# Interface substitutions in a minibinder against a Pedobacter leucine-rich repeat protein

A loop phenylalanine, next to a proline, marked the site addressed here on a leucine-rich repeat domain-containing protein from Pedobacter. Nearby strands contributed aromatic and aliphatic side chains, interspersed with lysines and aspartates.

Target sequence: MIRNRLILLTIYMSIMNYAAGQTDQKDLMINYSKFISTNNFENTARIEKIYVFNDSTLIFPVIKGENMPKNGIKVEMPKWIGNCKNLKEFYMVGLFISDLDSNITRLENLEKLKFSIPKNSDVEKIISDLAKFKNLKVLDLSDSVIDKKQLEKFEIGLPQVKVIDSSFFK

Starting sequence of the 69-residue minibinder: DVERFLDLLEKKGDYAVKKGLDTSSVVRELYEMVEFFKGQLPPSLLDRIEEAIEKYRPHIEEYERRQRQ

In silico complex, binder last:
Amino acid sequence: MIRNRLILLTIYMSIMNYAAGQTDQKDLMINYSKFISTNNFENTARIEKIYVFNDSTLIFPVIKGENMPKNGIKVEMPKWIGNCKNLKEFYMVGLFISDLDSNITRLENLEKLKFSIPKNSDVEKIISDLAKFKNLKVLDLSDSVIDKKQLEKFEIGLPQVKVIDSSFFK
Amino acid sequence: DVERFLDLLEKKGDYAVKKGLDTSSVVRELYEMVEFFKGQLPPSLLDRIEEAIEKYRPHIEEYERRQRQ
């Protein structure tokens, strides 16, 4: 029973770590509207992981067979994101993004990025923007529906990046 | 915000079950949440995540069986 062993082990480790790490906030999970409307965060240099979720619609997670948005939005990053010098992982879910804020590529230590792209994405432009990351290792597009040709473009354009596609667990 | 995100995942999972849709993406995100926070979630939230996984995981095979029809 892989599920039960994984969950039990994680629960045990979480109890031990939770007690030890109560005052050391390195991970931020935040609703999208708060994310874009918050002007300041304390201790932004300590943040290592951000998970932004949009809960205003029932789009996320994408279910196989649902209609995907044809077009996306431009996400404007809050100014404080640039102060997150130690950010390693940045996830944005529940949004379909057609234009990344160029300021996000200033996150020099970013290693893992997750976001969704709409059907009518300009894949070449997205690749061009993502190529500016110096340390990006994983691009998670599992909430997007991309075809084999698009996946090949990502793999060719970002050869040092592992691209996770939507195959919906295929 | 962790509880609010779990509310979202459970709402979507319940919707998928009701409509007879594939719950695999909801289960994936529940596992991802555990891995993302790795040891930083209180036991009560981990129990809630486990219960959600148990609730939705069986519907993956049910969906696949119906697709073979």
């Amino acid at each position: 029973m892989i599920r039960n062993r994984l969950i039990l082990l994680t629960i045990y480790m979480s109890i031990m770590n939770y007690a030890a790490g109560q005052t050391d906030q390195k991970d931020l999970m935040i609703n999208y509207s708060k994310f874009i409307s918050t002007n300041n965060f304390e201790n932004t240099a300590r943040i290592e992981k951000i998970y932004v979720f949009n809960d205003s619609t029932l789009i996320f997670p994408v279910i196989k067979g649902e209609n995907m948005p044809k077009n996306g939005i431009k996400v404007e990053m809050p100014k404080w994101i640039g102060n997150c010098k130690n950010l390693k992982e940045f996830y944005m879910v529940g949004l379909f993004i057609s234009d990344l804020d160029s300021n996000i590529t200033r996150l020099e230590n970013l290693e893992k990025l997750k976001f969704s792209i709409p059907k009518n994405s300009d894949v070449e432009k997205i690749i061009s923007d993502l190529a500016k990351f110096k340390n990006l290792k994983v691009l998670d597009l599992s909430d997007s529906v991309i075809d084999k040709k698009q996946l090949e473009k990502f793999e060719i354009g970002l050869p040092q990046v592992k691209v996770i596609d939507s195959s919906f667990f295929k | 915000d962790v509880e609010r995100f779990l509310d979202l995942l459970e709402k979507k999972g319940d919707y998928a079950v009701k409509k007879g849709l594939d719950t695999s993406s909801v289960v994936r995100e529940l596992y991802e949440m555990v891995e993302f926070f790795k040891g930083q979630l209180p036991p009560s939230l981990l129990d809630r995540i486990e219960e959600a996984i148990e609730k939705y995981r069986p519907h993956i095979e049910e969906y696949e069986r119906r697709q073979r029809q």

All structures and binding effects below were computed, and confirming them would take experiments. Each variant was built from and compared with the parent sequence, meaning the best design up to that point.

## The periphery of the interface

Against the parent sequence, the substitution of binder isoleucine 53 to glutamate was predicted to tie on binding. Ile53, in the third helix, only grazed target Ile7, whereas the glutamate rested against it, and binder Tyr15 gained a hydrogen bond to target Glu66. These added contacts brought no evident benefit, and the substitution was not kept.

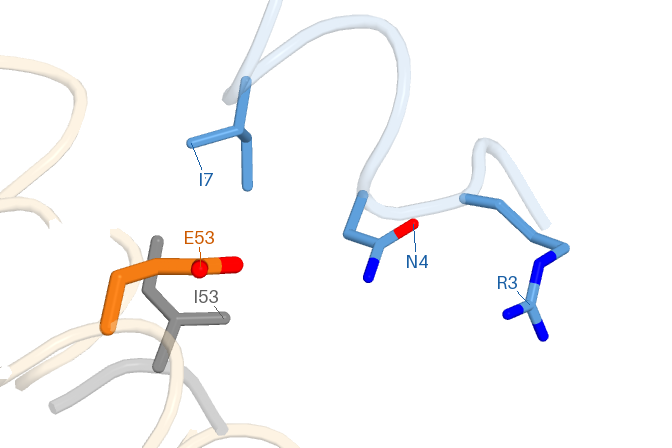
Isoleucine 53 to glutamate, with the old side chain in gray, the new one in orange, and target Arg3, Asn4 and Ile7 in blue. In every panel, a dashed line is a polar contact in that particular model; the text goes by what most predictions agree on, which may be fewer bonds.

Pairing leucine 21 to tyrosine with lysine 38 to glutamine did not appreciably move predicted binding. Both positions lay in binder loops. Tyrosine met target Ile63 as leucine had, suggesting that either side chain could cover this hydrophobic spot, while position 38 exchanged a faint contact with target Asn17 for one with Lys49. The parent sequence was retained.

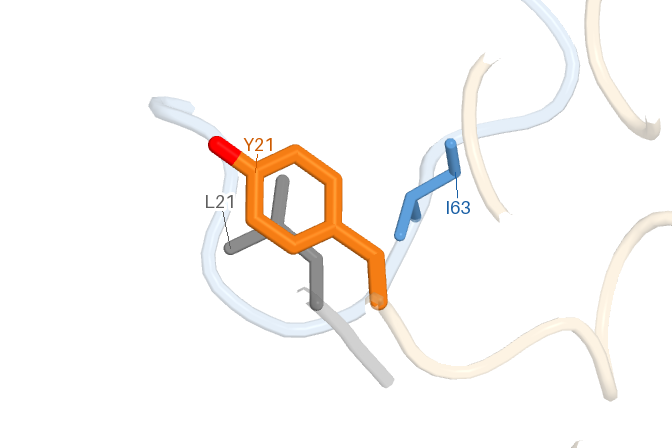
Leucine 21 to tyrosine, beside target Ile63.

With glutamine 40 to histidine introduced, the computed affinity for the target held steady. Both side chains can donate a hydrogen bond, and each formed one from this loop position to target Asp27. The preserved interaction plausibly accounted for the tie, and glutamine stayed.

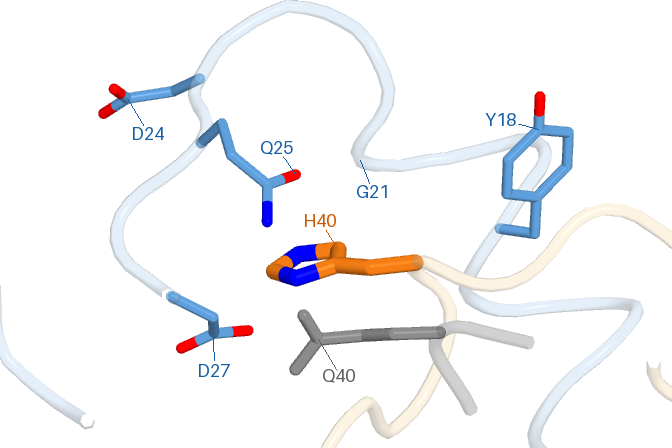
Glutamine 40 to histidine, near target Asp24, Gln25 and Asp27.

## The first helix and the aromatic patch

The variant combining phenylalanine 5 to glutamate with lysine 12 to valine greatly underperformed the parent sequence in predicted binding. Binder Phe5 had nestled among target Met29, Tyr51, Phe53, Phe60 and Val93. Binder Lys12 had lain along target Phe60, Pro61 and Ile63, with a hydrogen bond to the Leu58 backbone and a salt bridge to Glu66. The variant could not be placed reliably and was discarded. Either a carboxylate in a hydrophobic patch or the loss of lysine's reach and charge could have been responsible.

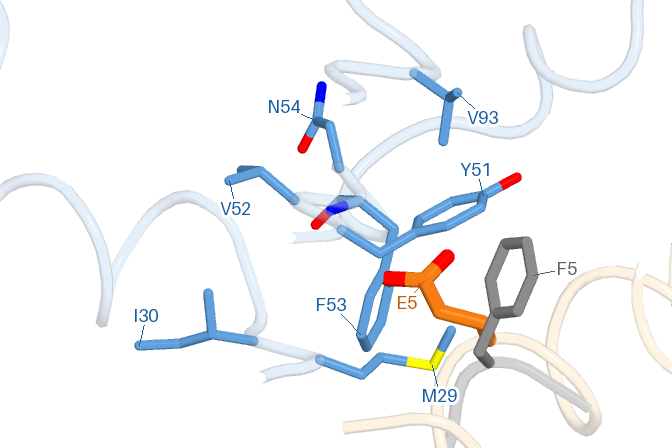
Phenylalanine 5 to glutamate, overlaid on the parent pose with target Met29, Tyr51, Phe53 and Val93.

When phenylalanine 5 to valine and leucine 21 to lysine were put into the binder, predicted affinity fell sharply, and neither was kept. No dependable bound arrangement emerged. Valine was probably too short to span the patch that the ring had covered, although lysine also brought a charge to the position facing target Ile63.

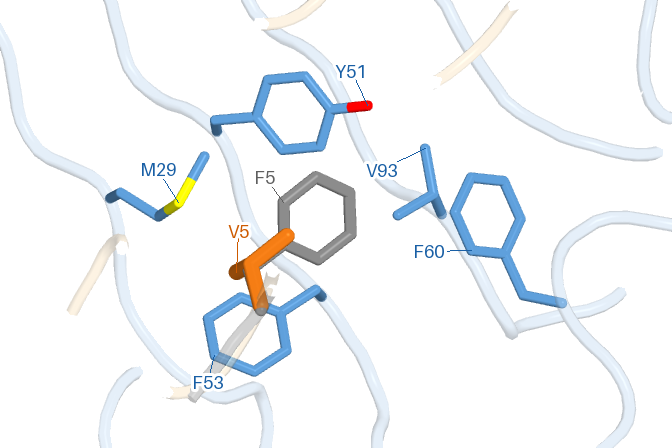
Phenylalanine 5 to valine, overlaid on the parent pose with target Tyr51, Phe53 and Phe60.

Compared with the parent sequence, phenylalanine 5 to valine together with serine 24 to phenylalanine lost heavily on computed binding. Ser24, in the second helix, had only brushed target Phe169, and the variant's placement was uncertain. It too was dropped. The recurring loss of binder Phe5 made its ring the likeliest common cause, though position 5 had not been altered alone.

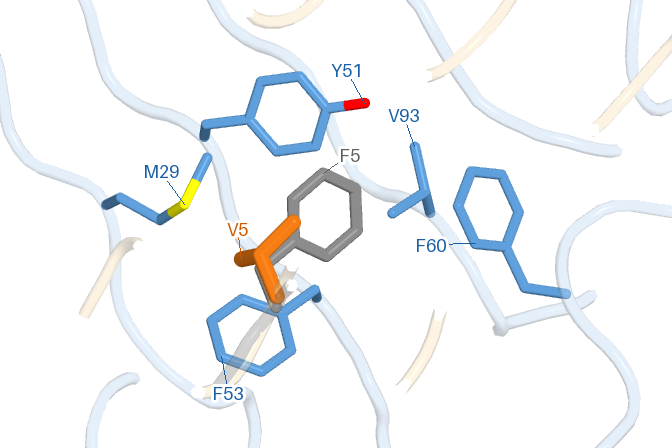
Phenylalanine 5 to valine, superimposed on the parent pose among target Met29, Phe53, Phe60 and Val93.

## The second helix and its adjoining loop

Tyrosine 31 to methionine, made with glycine 39 to arginine, impaired predicted binding and was not carried forward. Binder Tyr31 had made glancing contact with target Arg3 and Ile7, and the loop residue Gly39 with target Ser14, Asn17 and Tyr18. These slight contacts did not explain the loss, and the variant gave no trustworthy complex to inspect.

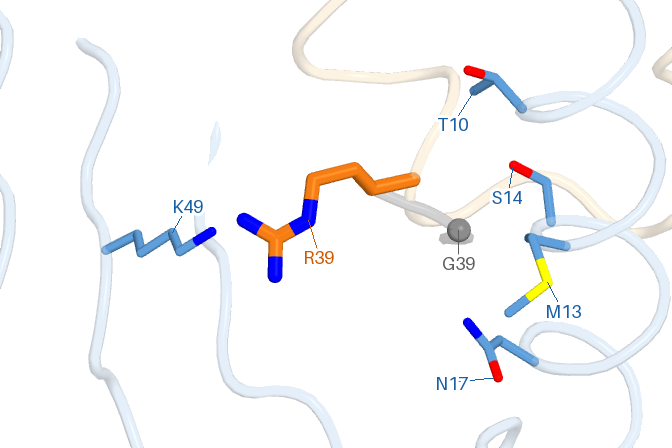
Glycine 39 to arginine, overlaid on the parent pose near target Ser14, Asn17 and Lys49.

With phenylalanine 37 to aspartate introduced, modelled affinity fell steeply, so the parent sequence stood. The ring had leaned on target Met29, while the aspartate's contacts could not be established. Beyond any lost packing, a negative charge beside that methionine and near target Asp27 may have been costly, since a carboxylate resists both burial and acidic neighbours.

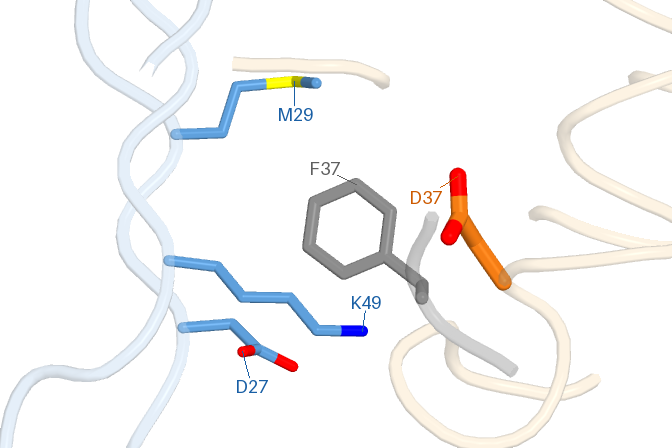
Phenylalanine 37 to aspartate, overlaid on the parent pose with target Asp27, Met29 and Lys49.

The predicted binding of the variant bearing glutamate 29 to methionine and glycine 39 to serine fell far short of the parent sequence. Binder Glu29 had formed a hydrogen bond to target Tyr51 and a salt bridge to Lys114 while lying against Phe60 and Pro61. Methionine could supply bulk but neither polar interaction, a plausible reason why no convincing complex was obtained. An effect of replacing the peripheral glycine could not be excluded, and both substitutions were set aside.

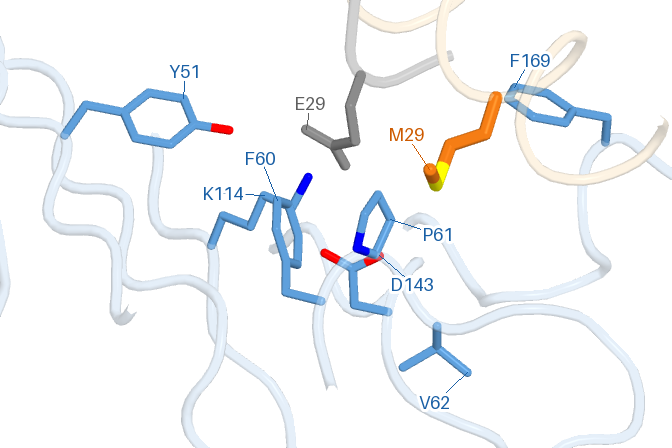
Glutamate 29 to methionine, overlaid on the parent pose with target Tyr51, Phe60, Pro61 and Lys114.

When arginine 28 to isoleucine was put into the binder, expected affinity fell. The arginine had reached target Phe169, hydrogen-bonded to Ser142 and paired with Asp143, despite the nearby positive charge of Lys114. The variant's binding mode was unclear, but a short nonpolar side chain would presumably have forfeited both polar links. Arginine was retained.

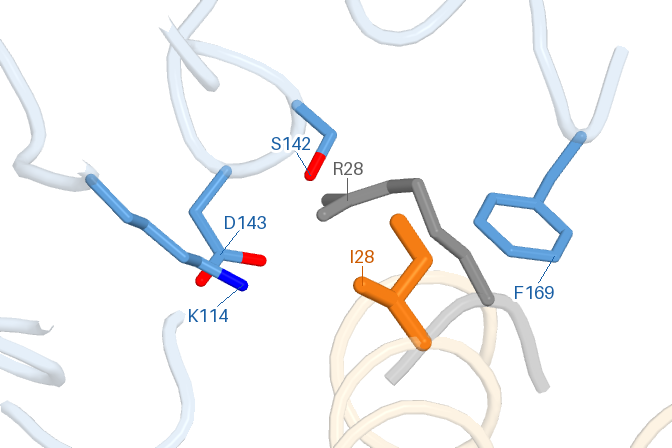
Arginine 28 to isoleucine, with target Lys114, Ser142, Asp143 and Phe169.

## The target loop around Phe60 and the surface near Met29

Against the parent sequence, lysine 12 to arginine won by a wide margin on predicted binding. Where lysine had hydrogen-bonded to the backbone of target Leu58, arginine also engaged the backbones of Phe60 and Pro61. It preserved the Glu66 salt bridge and extended its packing to target Leu58 and Ile59. The broad guanidinium group, which donates hydrogen bonds in several directions, seemed well matched to this loop's carbonyls. The variant became the parent sequence.

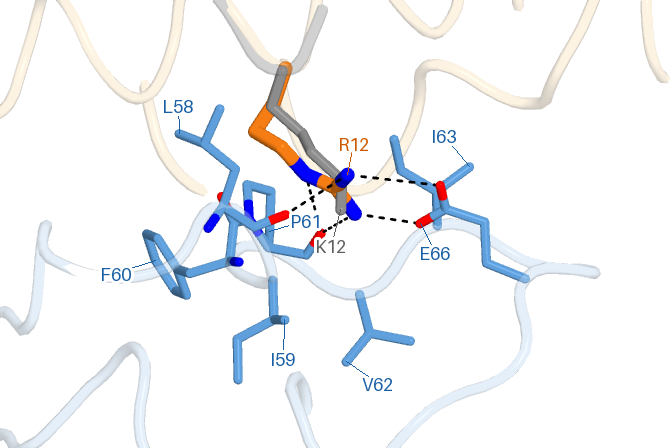
Lysine 12 to arginine, with target Leu58, Phe60, Pro61 and Glu66.

Combining aspartate 1 to glycine with phenylalanine 37 to glycine improved computed binding, and both were carried forward. The binder's first residue gave up a hydrogen bond to the backbone of target Asn31, a salt bridge with Lys34 and contact with Phe53, and instead bonded through its own backbone to target Asp55. Binder Gly37 scarcely reached target Met29. Neither substitution could be credited separately, but the ring at position 37 was dispensable here, consistent with charge having been the trouble with aspartate there.

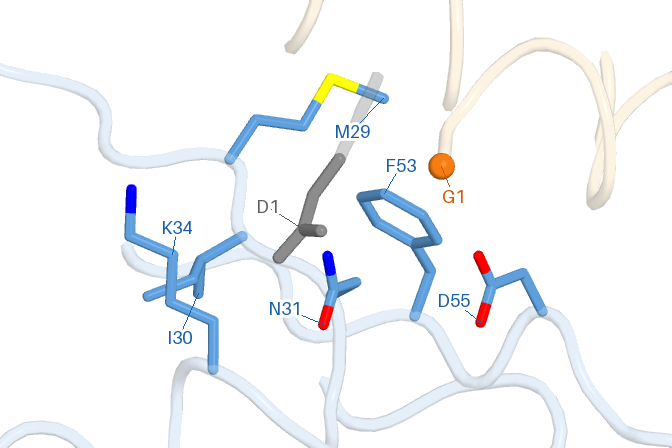
Aspartate 1 to glycine, with target Asn31, Lys34, Phe53 and Asp55.

With leucine 9 to alanine introduced, predicted affinity dropped markedly, and leucine was kept. In the parent sequence this first-helix residue only skimmed target Phe60 and Pro61, and alanine made no persistent contact. Other positions suffered, however: binder Phe5 lost target Val93, binder Arg12 lost its salt bridge to Glu66, and binder Ser25 lost its packing against Pro61, although binder Glu29 gained contact with Val93. The leucine may therefore have braced the residues that did the binding.

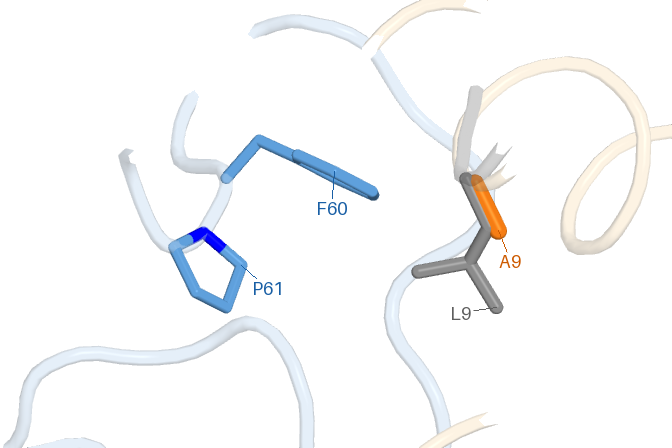
Leucine 9 to alanine, beside target Phe60 and Pro61.

The methionine 33 to tyrosine variant badly underperformed the parent sequence in modelled binding and was rejected. Binder Met33 had reached from the second helix to target Met29, and no reliable placement was found with tyrosine. A rigid, bulkier ring may not have fitted the space occupied by the flexible methionine.

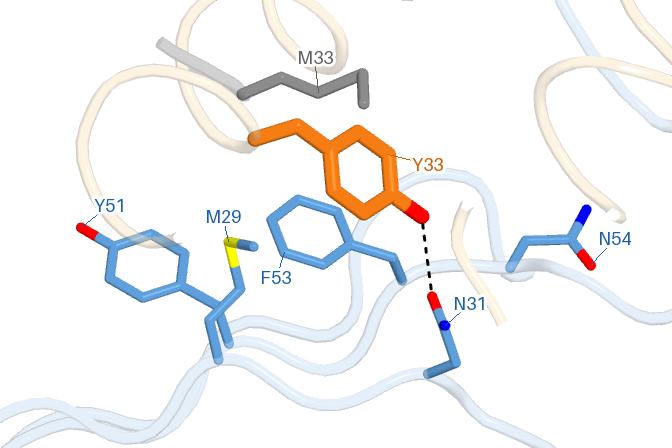
Methionine 33 to tyrosine, with target Met29, Tyr51 and Phe53.

When valine 34 to alanine was put into the binder, predicted affinity rose, and the substitution joined the parent sequence. Neither side chain touched the target consistently in this background, so contacts did not explain the gain. Alanine's greater helical propensity might have steadied the second helix.

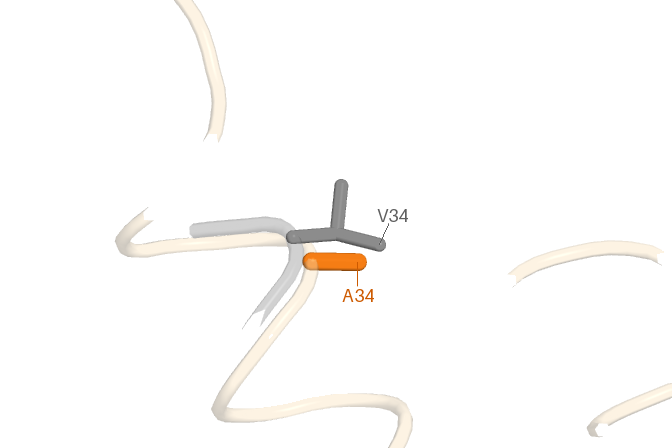
Valine 34 to alanine, with no target residue near enough to be drawn.

## The target-facing sides of the two helices

Relative to the parent sequence, arginine 12 to tyrosine with arginine 28 to glutamate lost decisively on predicted binding and was not adopted. Binder Arg12 had held the backbone of target Pro61 and paired with Glu66, while binder Arg28 had bonded to target Ser142 and Asp143. The new contacts could not be assigned with confidence. Both salt bridges were presumably lost, and the glutamate may have repelled Asp143, but the two substitutions' effects were inseparable.

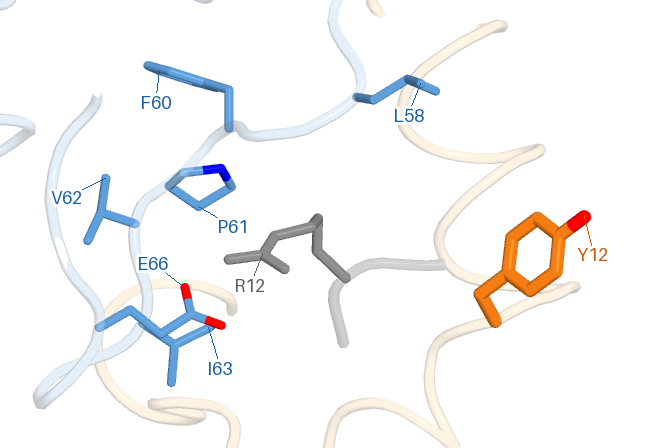
Arginine 12 to tyrosine, overlaid on the parent pose with target Phe60, Pro61 and Glu66.

Phenylalanine 5 to isoleucine, together with leucine 41 to alanine, severely impaired computed binding, leaving the parent sequence in place. Binder Phe5 had contacted target Phe53, Asn54, Asp55, Phe60 and Val93, of which isoleucine retained only Phe60. Shortening loop residue 41 removed its contact with target Met29. The binder also shifted, breaking the bond from its Gly1 to target Asp55 and pulling its Leu8 off Asp55 and Ser56. Hydrophobic character without the right size and shape appeared insufficient at one or both positions.

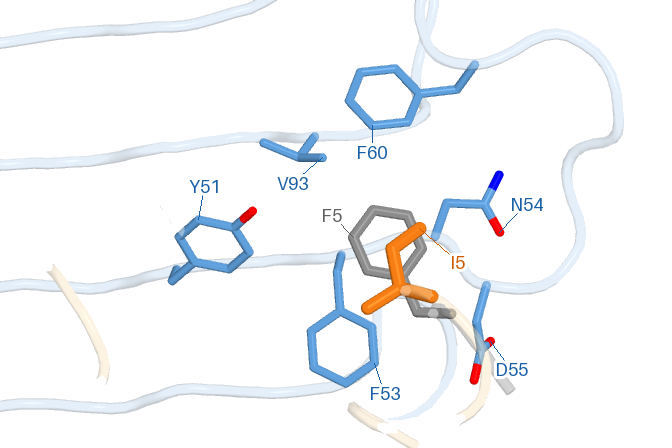
Phenylalanine 5 to isoleucine, with target Phe53, Asp55, Phe60 and Val93.

## The interface as a whole

The best design carried aspartate 1 to glycine, lysine 12 to arginine, valine 34 to alanine and phenylalanine 37 to glycine. It was predicted to bind far better than the starting sequence, with a confidently modelled interface.

Final sequence: GVERFLDLLEKRGDYAVKKGLDTSSVVRELYEMAEFGKGQLPPSLLDRIEEAIEKYRPHIEEYERRQRQ

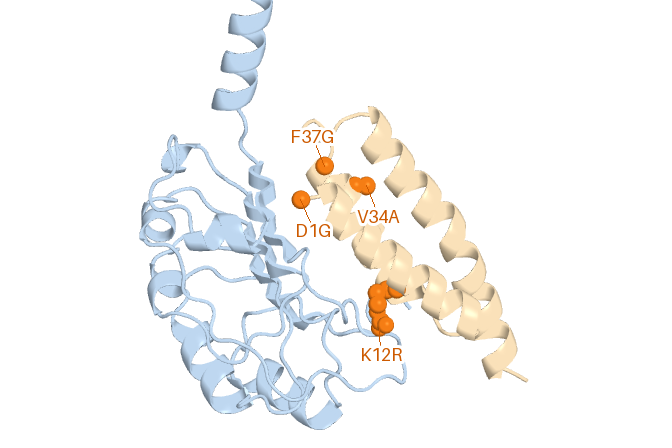
The final complex, with the target in pale blue, the binder in pale orange and side chains differing from the start as orange spheres.

On the binder's first helix, the predictions favored arginine at position 12, able to engage both the target loop's backbone and Glu66. They also pointed to phenylalanine at position 5, against target Phe53, Phe60 and Val93, although that evidence came entirely from paired substitutions. On the second helix they favored arginine at 28 for target Ser142 and Asp143 and, less certainly, glutamate at 29 for Lys114. Binder Glu32 and Phe36 covered target Tyr51 and Tyr91 but were never varied.

Around these contacts, the predictions favored a supporting leucine at 9, a flexible methionine at 33, alanine at 34 and, as a pair, glycines at 1 and 37. They weighed against shrinking the side chains at 5 or 9, removing the positive charges facing the target's acidic residues, and presenting target Met29 with a tyrosine from position 33 or an aspartate from position 37.